Q: The target is a glutaredoxin family protein from Desulfocapsaceae: MKITLYKSALCPRCHFARKSLNELLADRDDIELEVVDILTSPARTLRDGVKLIPAIKAGDKKLSGVYLNKNDIAIFLEDAARG

The starting binder is an antibody Fv: VH: EVKLHQSGAELVNPGASVKISCKAPGYIFNDLAMEWVKQRPGHGLEWIGEIFPSNGETNYNEKFKDKATFTADTSSNTAYMQLSSLTSDDSAVYYCAKIGFGYWGQGTTVTVSS VL: DIELTQSPSSMYASLGERVTITCKASQDIDILLNWFQQKPGKSPKTLIYHADELMDGVPSRFSGSGSGQDYSLIISSLEFEDMGIYYCLQQYALPYTFGGGTKLELK

This is the structural model for those sequences.
């Protein structure tokens, strides 16, 4: 399963989201993480419908918010893996 | 190059209100918070709060929750901070900043007369 | 609120000298500390983000280090243009807070 994290390097909330993802994906060989920086890839960010970072996309499913905690990300990953 | 442009200096009477604007490039305006900062001699830098223009969410420093009000206009890529019930303690330079404080506006000096 | 204590509050240094400025947080802030330089009449300029990451266009003589509660800004060889006031900022928890500043003057 492929997951895309949309972020900016200076975004503190993106730091927490990436840290949570790294921890959740540490034992997951079945999940591939791609990171997109919204400042270096603005056209892709717009095409993908990302209007708020941090954002995580898995297929057609998206999770975004001002604050994404580890539990919210874990639930999202589980839901995306089902389907 | 990212440039934030703030409105000009204000000289105002006590008890009045002012509205400071901050314009950002459209490609970054929606995705990240606009931060607002106050600077007075002898008091350093203080974070007033932030607005997320994409959804209108705000976070205020409790110290400023009754002083400052944030709005954003995504059609003009402009954020605003209104300061109300001005006193001499509100005389300061006010900055907007974006992208985790990576980019700062030029500052807006507010002087509250006696 | 998280307090940031900068040391020293002011200092004199000679050209070419190694300068170290510290910022101590009242709790662990997980490297979410930025460093800024401000010259008289100018906006703050970001030098370092997330403890040790250099902003584009900032000279390589600037570096940052630290973790937990203890952070440092280092200027390896002071240049005349480095005079000004240096601030730290934490973005670990709301409200975001700044250090009190360190004024760096030429000896």
């Amino acid at each position: 399963m492929k997951i895309t994290l949309y972020k900016s390097a200076l975004c503190p909330r993106c730091h927490f989201a990436r840290k949570s993802l790294n921890e959740l994906l540490a034992d997951r060989d079945d999940i591939e993480l791609e990171v997109v920086d919204i400042l270096t890839s603005p056209a892709r960010t717009l095409r993908d419908g990302v209007k708020l970072i941090p954002a995580i996309k898995a297929g057609d499913k998206k999770l975004s918010g001002v604050y994404l905690n580890k539990n919210d990300i874990a639930i999202f990953l589980e839901d995306a893996a089902r389907g | 190059e990212v440039k934030l442009h703030q409105s000009g200096a204000e000289l105002v009477n006590p008890g009045a209100s002012v509205k400071i604007s901050c314009k950002a490039p459209g490609y970054i305006f929606n995705d990240l918070a606009m931060e607002w900062v106050k600077q007075r001699p002898g008091h350093g830098l203080e974070w007033i709060g932030e607005i997320f223009p994409s959804n209108g969410e705000t976070n205020y420093n409790e110290k400023f929750k009754d002083k400052a009000t944030f709005t954003a206009d995504t059609s003009s890529n402009t954020a605003y901070m209104q300061l109300s019930s001005l006193t001499s303690d509100d005389s300061a330079v006010y900055y907007c900043a974006k992208i985790g404080f990576g980019y700062w506006g030029q500052g807006t000096t507010v002087t509250v007369s006696s | 609120d998280i307090e940031l204590t900068q040391s020293p509050s002011s200092m004199y240094a000679s050209l070419g000298e190694r300068v170290t400025i510290t910022c101590k947080a009242s709790q662990d802030i997980d490297i979410l500390l930025n460093w800024f330089q401000q010259k008289p009449g100018k906006s703050p300029k970001t030098l370092i983000y997330h403890a040790d990451e250099l902003m584009d266009g900032v000279p390589s003589r600037f570096s940052g280090s630290g973790s937990g509660q203890d952070y440092s800004l280092i200027i390896s060889s002071l240049e005349f243009e480095d005079m000004g006031i240096y601030y730290c900022l934490q973005q670990y928890a709301l409200p975001y807070t700044f250090g009190g500043g360190t004024k760096l003057e030429l000896k």

What is the site like?

A: It combines the target's loop residues Leu10, Ile38, Leu39 and Val50 to Ile53 with a helix bearing Pro12, Arg13, His15, Phe16 and Lys19. Binder residues are marked heavy or light, and numbering runs sequentially along each chain. The structures are computer models, so every binding outcome is a prediction, not a measurement.

Q: What does the first step, heavy D31L in CDR-H1, do?

A: It brings a large predicted gain and becomes the running best. Heavy Asp31 rests against Ile38 alone. Leucine also reaches Val50, Lys51 and Leu52, and its backbone hydrogen-bonds to that of Ile53. This mostly greasy patch probably suits a hydrocarbon better than a charge.

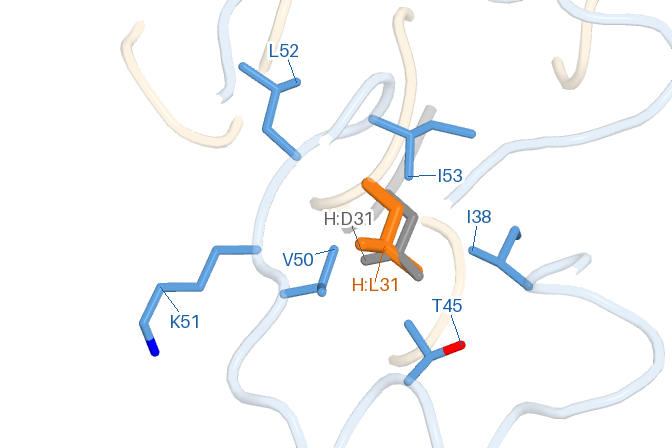
Heavy D31L near Ile38 and Val50 to Ile53, with the old side chain gray, the new one orange and target residues blue. Only one of the repeated predictions is pictured each time, with dashes for its possible hydrogen bonds; the text counts only contacts that most of the models share.

Q: With that in place, what about heavy I28Y in the same loop?

A: It is predicted to be harmless, but no better, and is not kept. Tyrosine lies against Leu39, which isoleucine only grazes, and heavy Tyr27 gains a hydrogen bond to Thr45. Light His50 loses Leu10, perhaps cancelling the benefit.

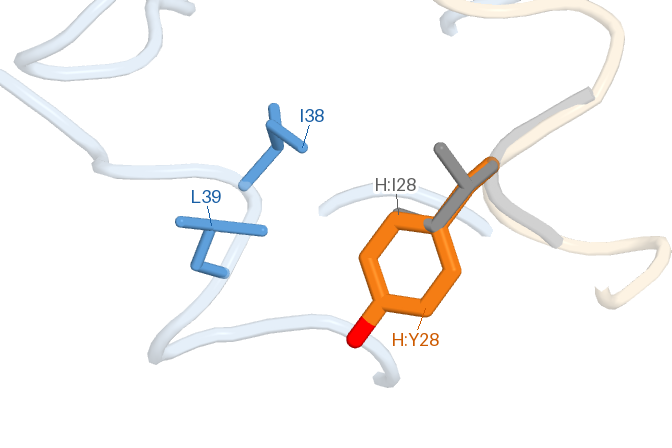
Heavy I28Y beside Ile38 and Leu39.

Q: And heavy L31G?

A: The predicted loss is large. Glycine keeps the backbone bond to Ile53 but gives up all of leucine's packing. Although heavy Leu32 picks up Ile38, the backbone bond seems insufficient without a side chain covering the patch.

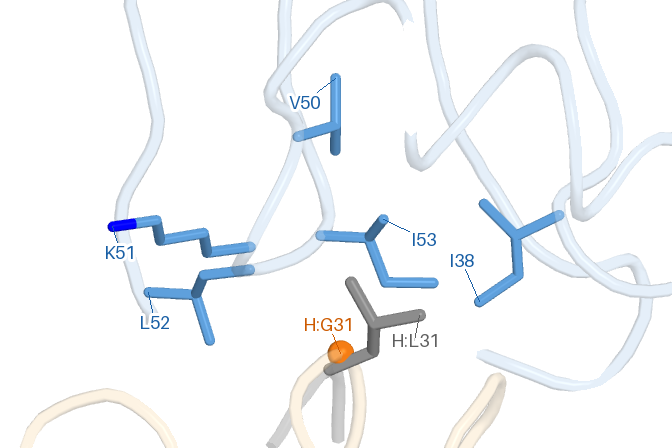
Heavy L31G near Ile38 and Val50 to Ile53.

Q: How does light D30M, in CDR-L1, fare?

A: It is predicted to be harmful. Light Asp30 hydrogen-bonds to His15 and forms a salt bridge with Lys19, whereas uncharged methionine only brushes them. A hydrogen bond gained between light Tyr96 and Arg13 apparently cannot compensate.

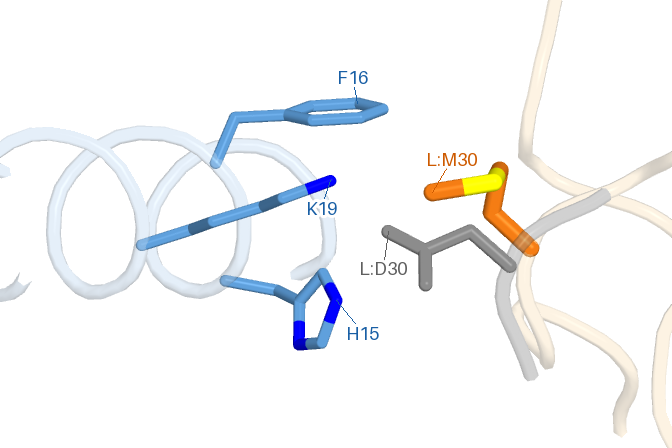
Light D30M beside His15, Phe16 and Lys19.

Q: What happens with heavy Y27Q in CDR-H1?

A: A large loss is predicted. Heavy Tyr27 sits against Pro42, a natural partner for an aromatic ring. With glutamine the complex cannot be modelled reliably, so the ring's importance is only an inference.

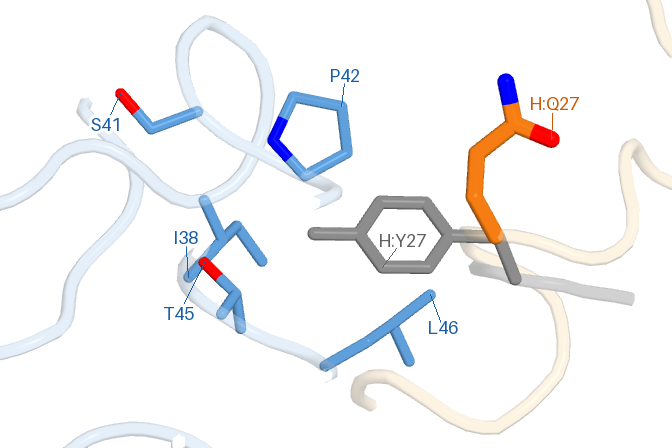
Heavy Y27Q near Ile38, Pro42, Thr45 and Leu46.

Q: What about light M55L in CDR-L2?

A: That change gives a predicted loss. Both side chains lie against Leu10, so the contacts do not explain it.

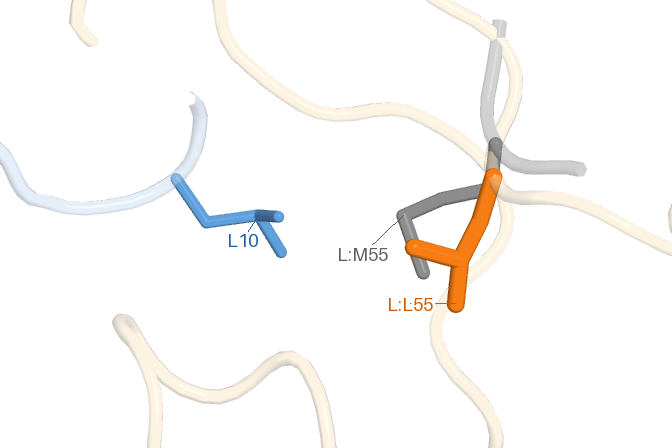
Light M55L beside Leu10.

Q: And light L32Y in CDR-L1?

A: The step is predicted to be harmful. Light Leu32 nestles against Pro12, His15 and Phe16. Tyrosine loses Phe16 and hydrogen-bonds to His15, while light Asp30 loses its own bond to that histidine. Light Tyr96 gains a bond to Arg13, but the compact leucine seems to fit this helix better.

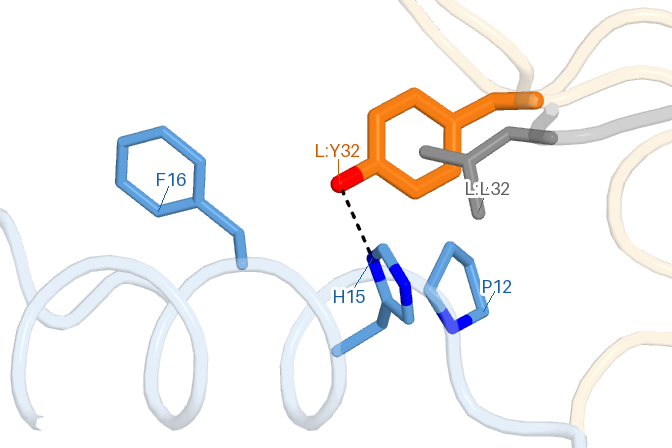
Light L32Y beside Pro12, His15 and Phe16.

Q: What does light Y92D do in CDR-L3?

A: It produces a predicted loss. Light Tyr92 leans on Phe16, which aspartate hardly reaches. A short, charged group is probably a poor cover for an aromatic surface.

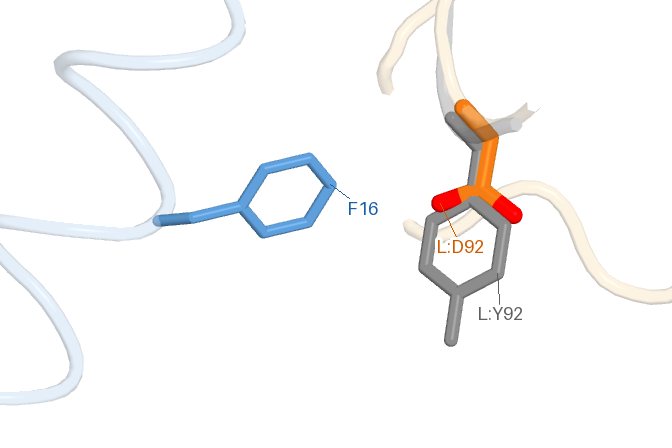
Light Y92D beside Phe16.

Q: How about heavy I99M in CDR-H3?

A: This is predicted to be harmful. Heavy Ile99 presses against Leu39, while methionine leaves it and only skims Ser8 and Leu10. Light His50 also loses Leu10. The stiffer, branched isoleucine may fill this space better.

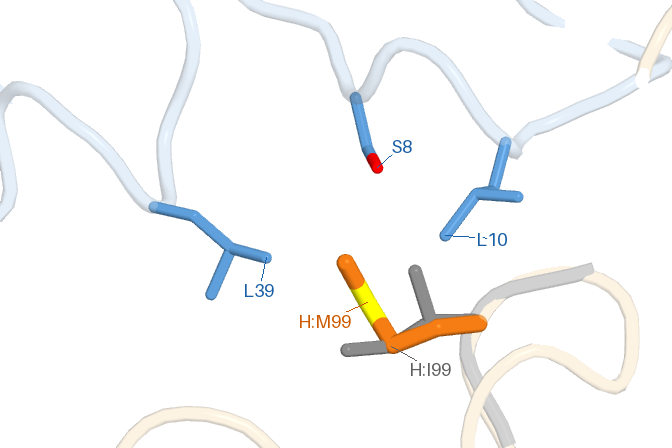
Heavy I99M near Ser8, Leu10 and Leu39.

Q: What comes of heavy L31F?

A: A large predicted loss. Phenylalanine keeps leucine's packing partners and adds Thr45 and Ile53, but the backbone bond to Ile53 disappears and heavy Ile99 leaves Leu39. The ring may be too bulky to let the backbones meet. Together with glycine, this suggests the position needs both packing and that bond.

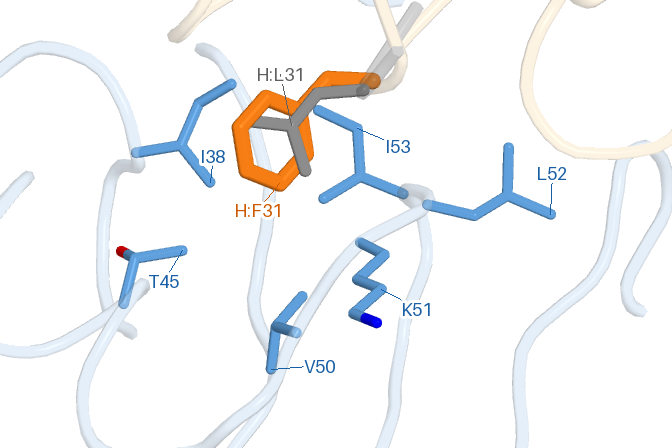
Heavy L31F near Ile38, Thr45 and Val50 to Ile53.

Q: And heavy G100Q in CDR-H3?

A: It is predicted to be very harmful. Heavy Gly100 makes only faint contact with Leu10 and Pro12. The glutamine variant yields no trustworthy arrangement of the complex, leaving the cause unclear.

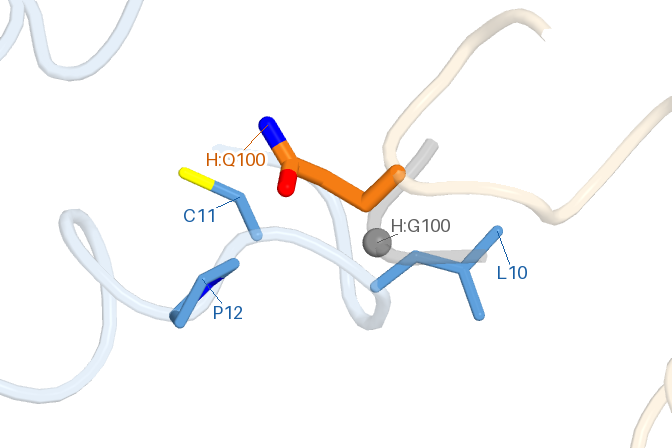
Heavy G100Q near Leu10, Cys11 and Pro12.

Q: How does heavy I28M turn out?

A: The result is a predicted loss. Methionine settles against Ile38 and Leu39, where isoleucine has only a glancing contact with Leu39, and light Tyr96 gains a bond to Arg13. These contacts do not explain the loss. As with tyrosine here, more contact brings no predicted benefit.

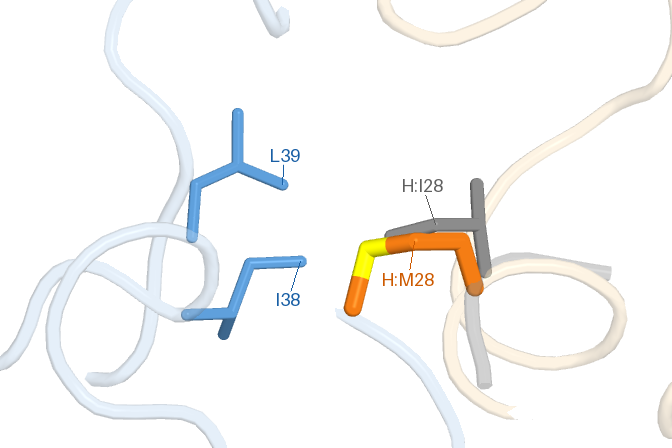
Heavy I28M beside Ile38 and Leu39.

Q: What about heavy L32Y in CDR-H1?

A: It is predicted to be harmful. Tyrosine keeps leucine's contacts with Cys11 and Ile53, adds Pro12 and Arg13, and hydrogen-bonds to the Arg13 backbone. However, heavy Ile99 loses Leu39 as heavy Tyr103 moves onto Leu10 and Leu39. The larger ring may disturb how CDR-H3 sits.

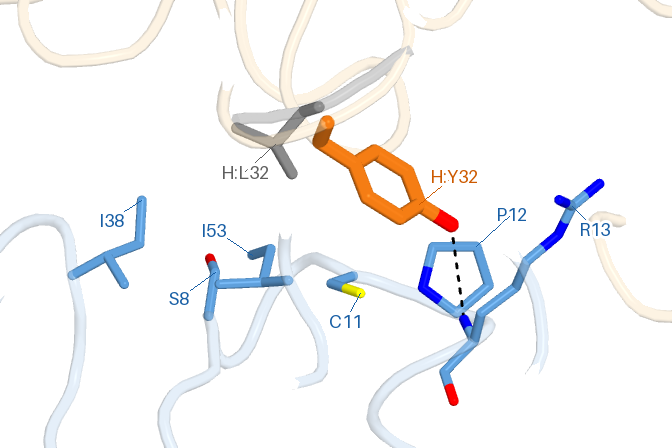
Heavy L32Y near Cys11, Pro12, Arg13 and Ile53.

Q: And the neighboring change, heavy A33P?

A: It is predicted to be helpful and joins heavy D31L in the running best. Neither alanine nor proline touches the target consistently, so contacts offer no explanation. Proline restricts the backbone and might steady the loop carrying heavy Leu31 and heavy Leu32.

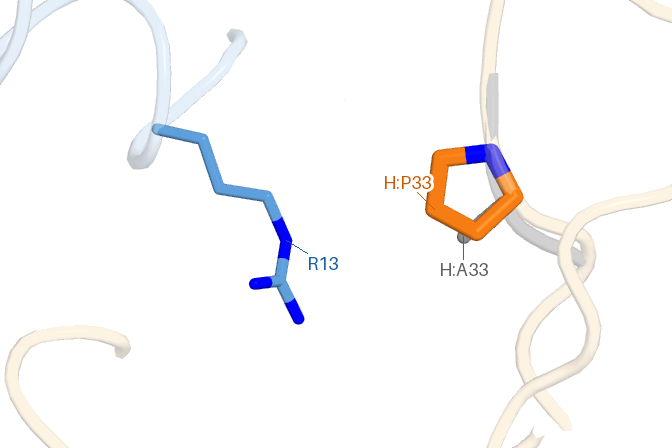
Heavy A33P with the target's Arg13.

Q: On that design, what does the framework change light Y49K do?

A: It causes a large predicted loss and is dropped. Light Tyr49 covers Ala9 and Leu10, while lysine holds only Leu10. Heavy Ile99 gains Leu10, but heavy Leu32 loses Cys11. A broad ring probably suits this nonpolar loop better than a flexible, charged chain.

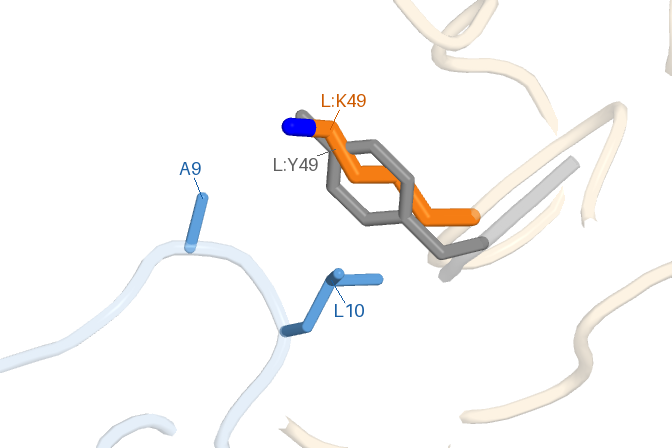
Light Y49K beside Ala9 and Leu10.

Q: What about heavy G100D?

A: It delivers a predicted gain and is kept. Where glycine scarcely meets the target, aspartate fits against Leu10, Cys11 and Pro12. Light His50 gains a hydrogen bond to the Leu10 backbone, and heavy Leu32 trades Cys11 for Ile38. Given glutamine's result, simply filling the space is not enough. Aspartate's shorter reach or its charge may matter, though it forms no salt bridge.

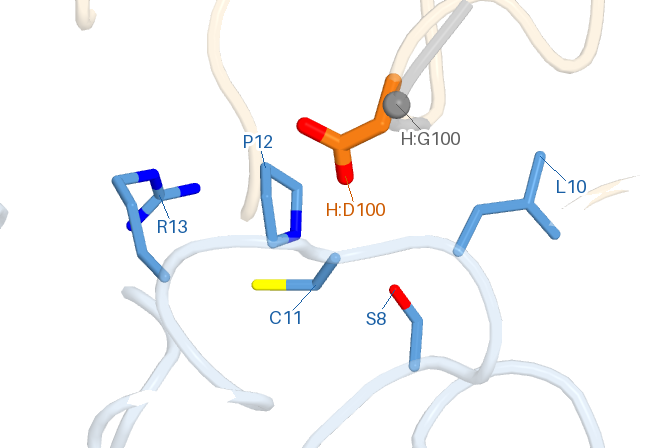
Heavy G100D near Leu10, Cys11, Pro12 and Arg13.

Q: Which design is best overall?

A: The one carrying heavy D31L/A33P/G100D, with a large predicted gain over the start and a confidently modelled interface.

Its sequence is: VH: EVKLHQSGAELVNPGASVKISCKAPGYIFNLLPMEWVKQRPGHGLEWIGEIFPSNGETNYNEKFKDKATFTADTSSNTAYMQLSSLTSDDSAVYYCAKIDFGYWGQGTTVTVSS VL: DIELTQSPSSMYASLGERVTITCKASQDIDILLNWFQQKPGKSPKTLIYHADELMDGVPSRFSGSGSGQDYSLIISSLEFEDMGIYYCLQQYALPYTFGGGTKLELK

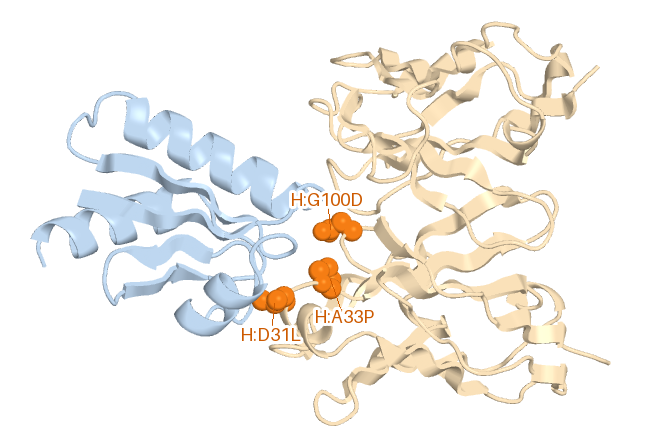
The final complex, with the target pale blue, the binder pale orange and side chains that differ from the start as orange spheres.

Q: What does this target want from a binder?

A: On the heavy chain, the predictions favor a medium-sized hydrophobic residue at heavy 31, covering Ile38, Val50 and Lys51 while allowing the backbone bond to Ile53. Around it they favor aromatic heavy Tyr27 by Pro42, compact heavy Leu32 on Ile53 and proline at heavy 33. In CDR-H3, they prefer branched heavy Ile99 on Leu39 and short, acidic heavy Asp100 by Leu10 to Pro12.

On the light chain, they favor acidic light Asp30 for His15 and Lys19, with nonpolar light Leu32 and aromatic light Tyr92 on Phe16. Light Tyr49 and light Met55 are preferred against Leu10.

They argue against glycine or a bulky ring at heavy 31, tyrosine at either chain's position 32, glutamine at heavy 27 or heavy 100, and swapping the contacting tyrosines for charged residues. Extra contacts alone are a poor guide, especially when they displace existing packing or hydrogen bonds.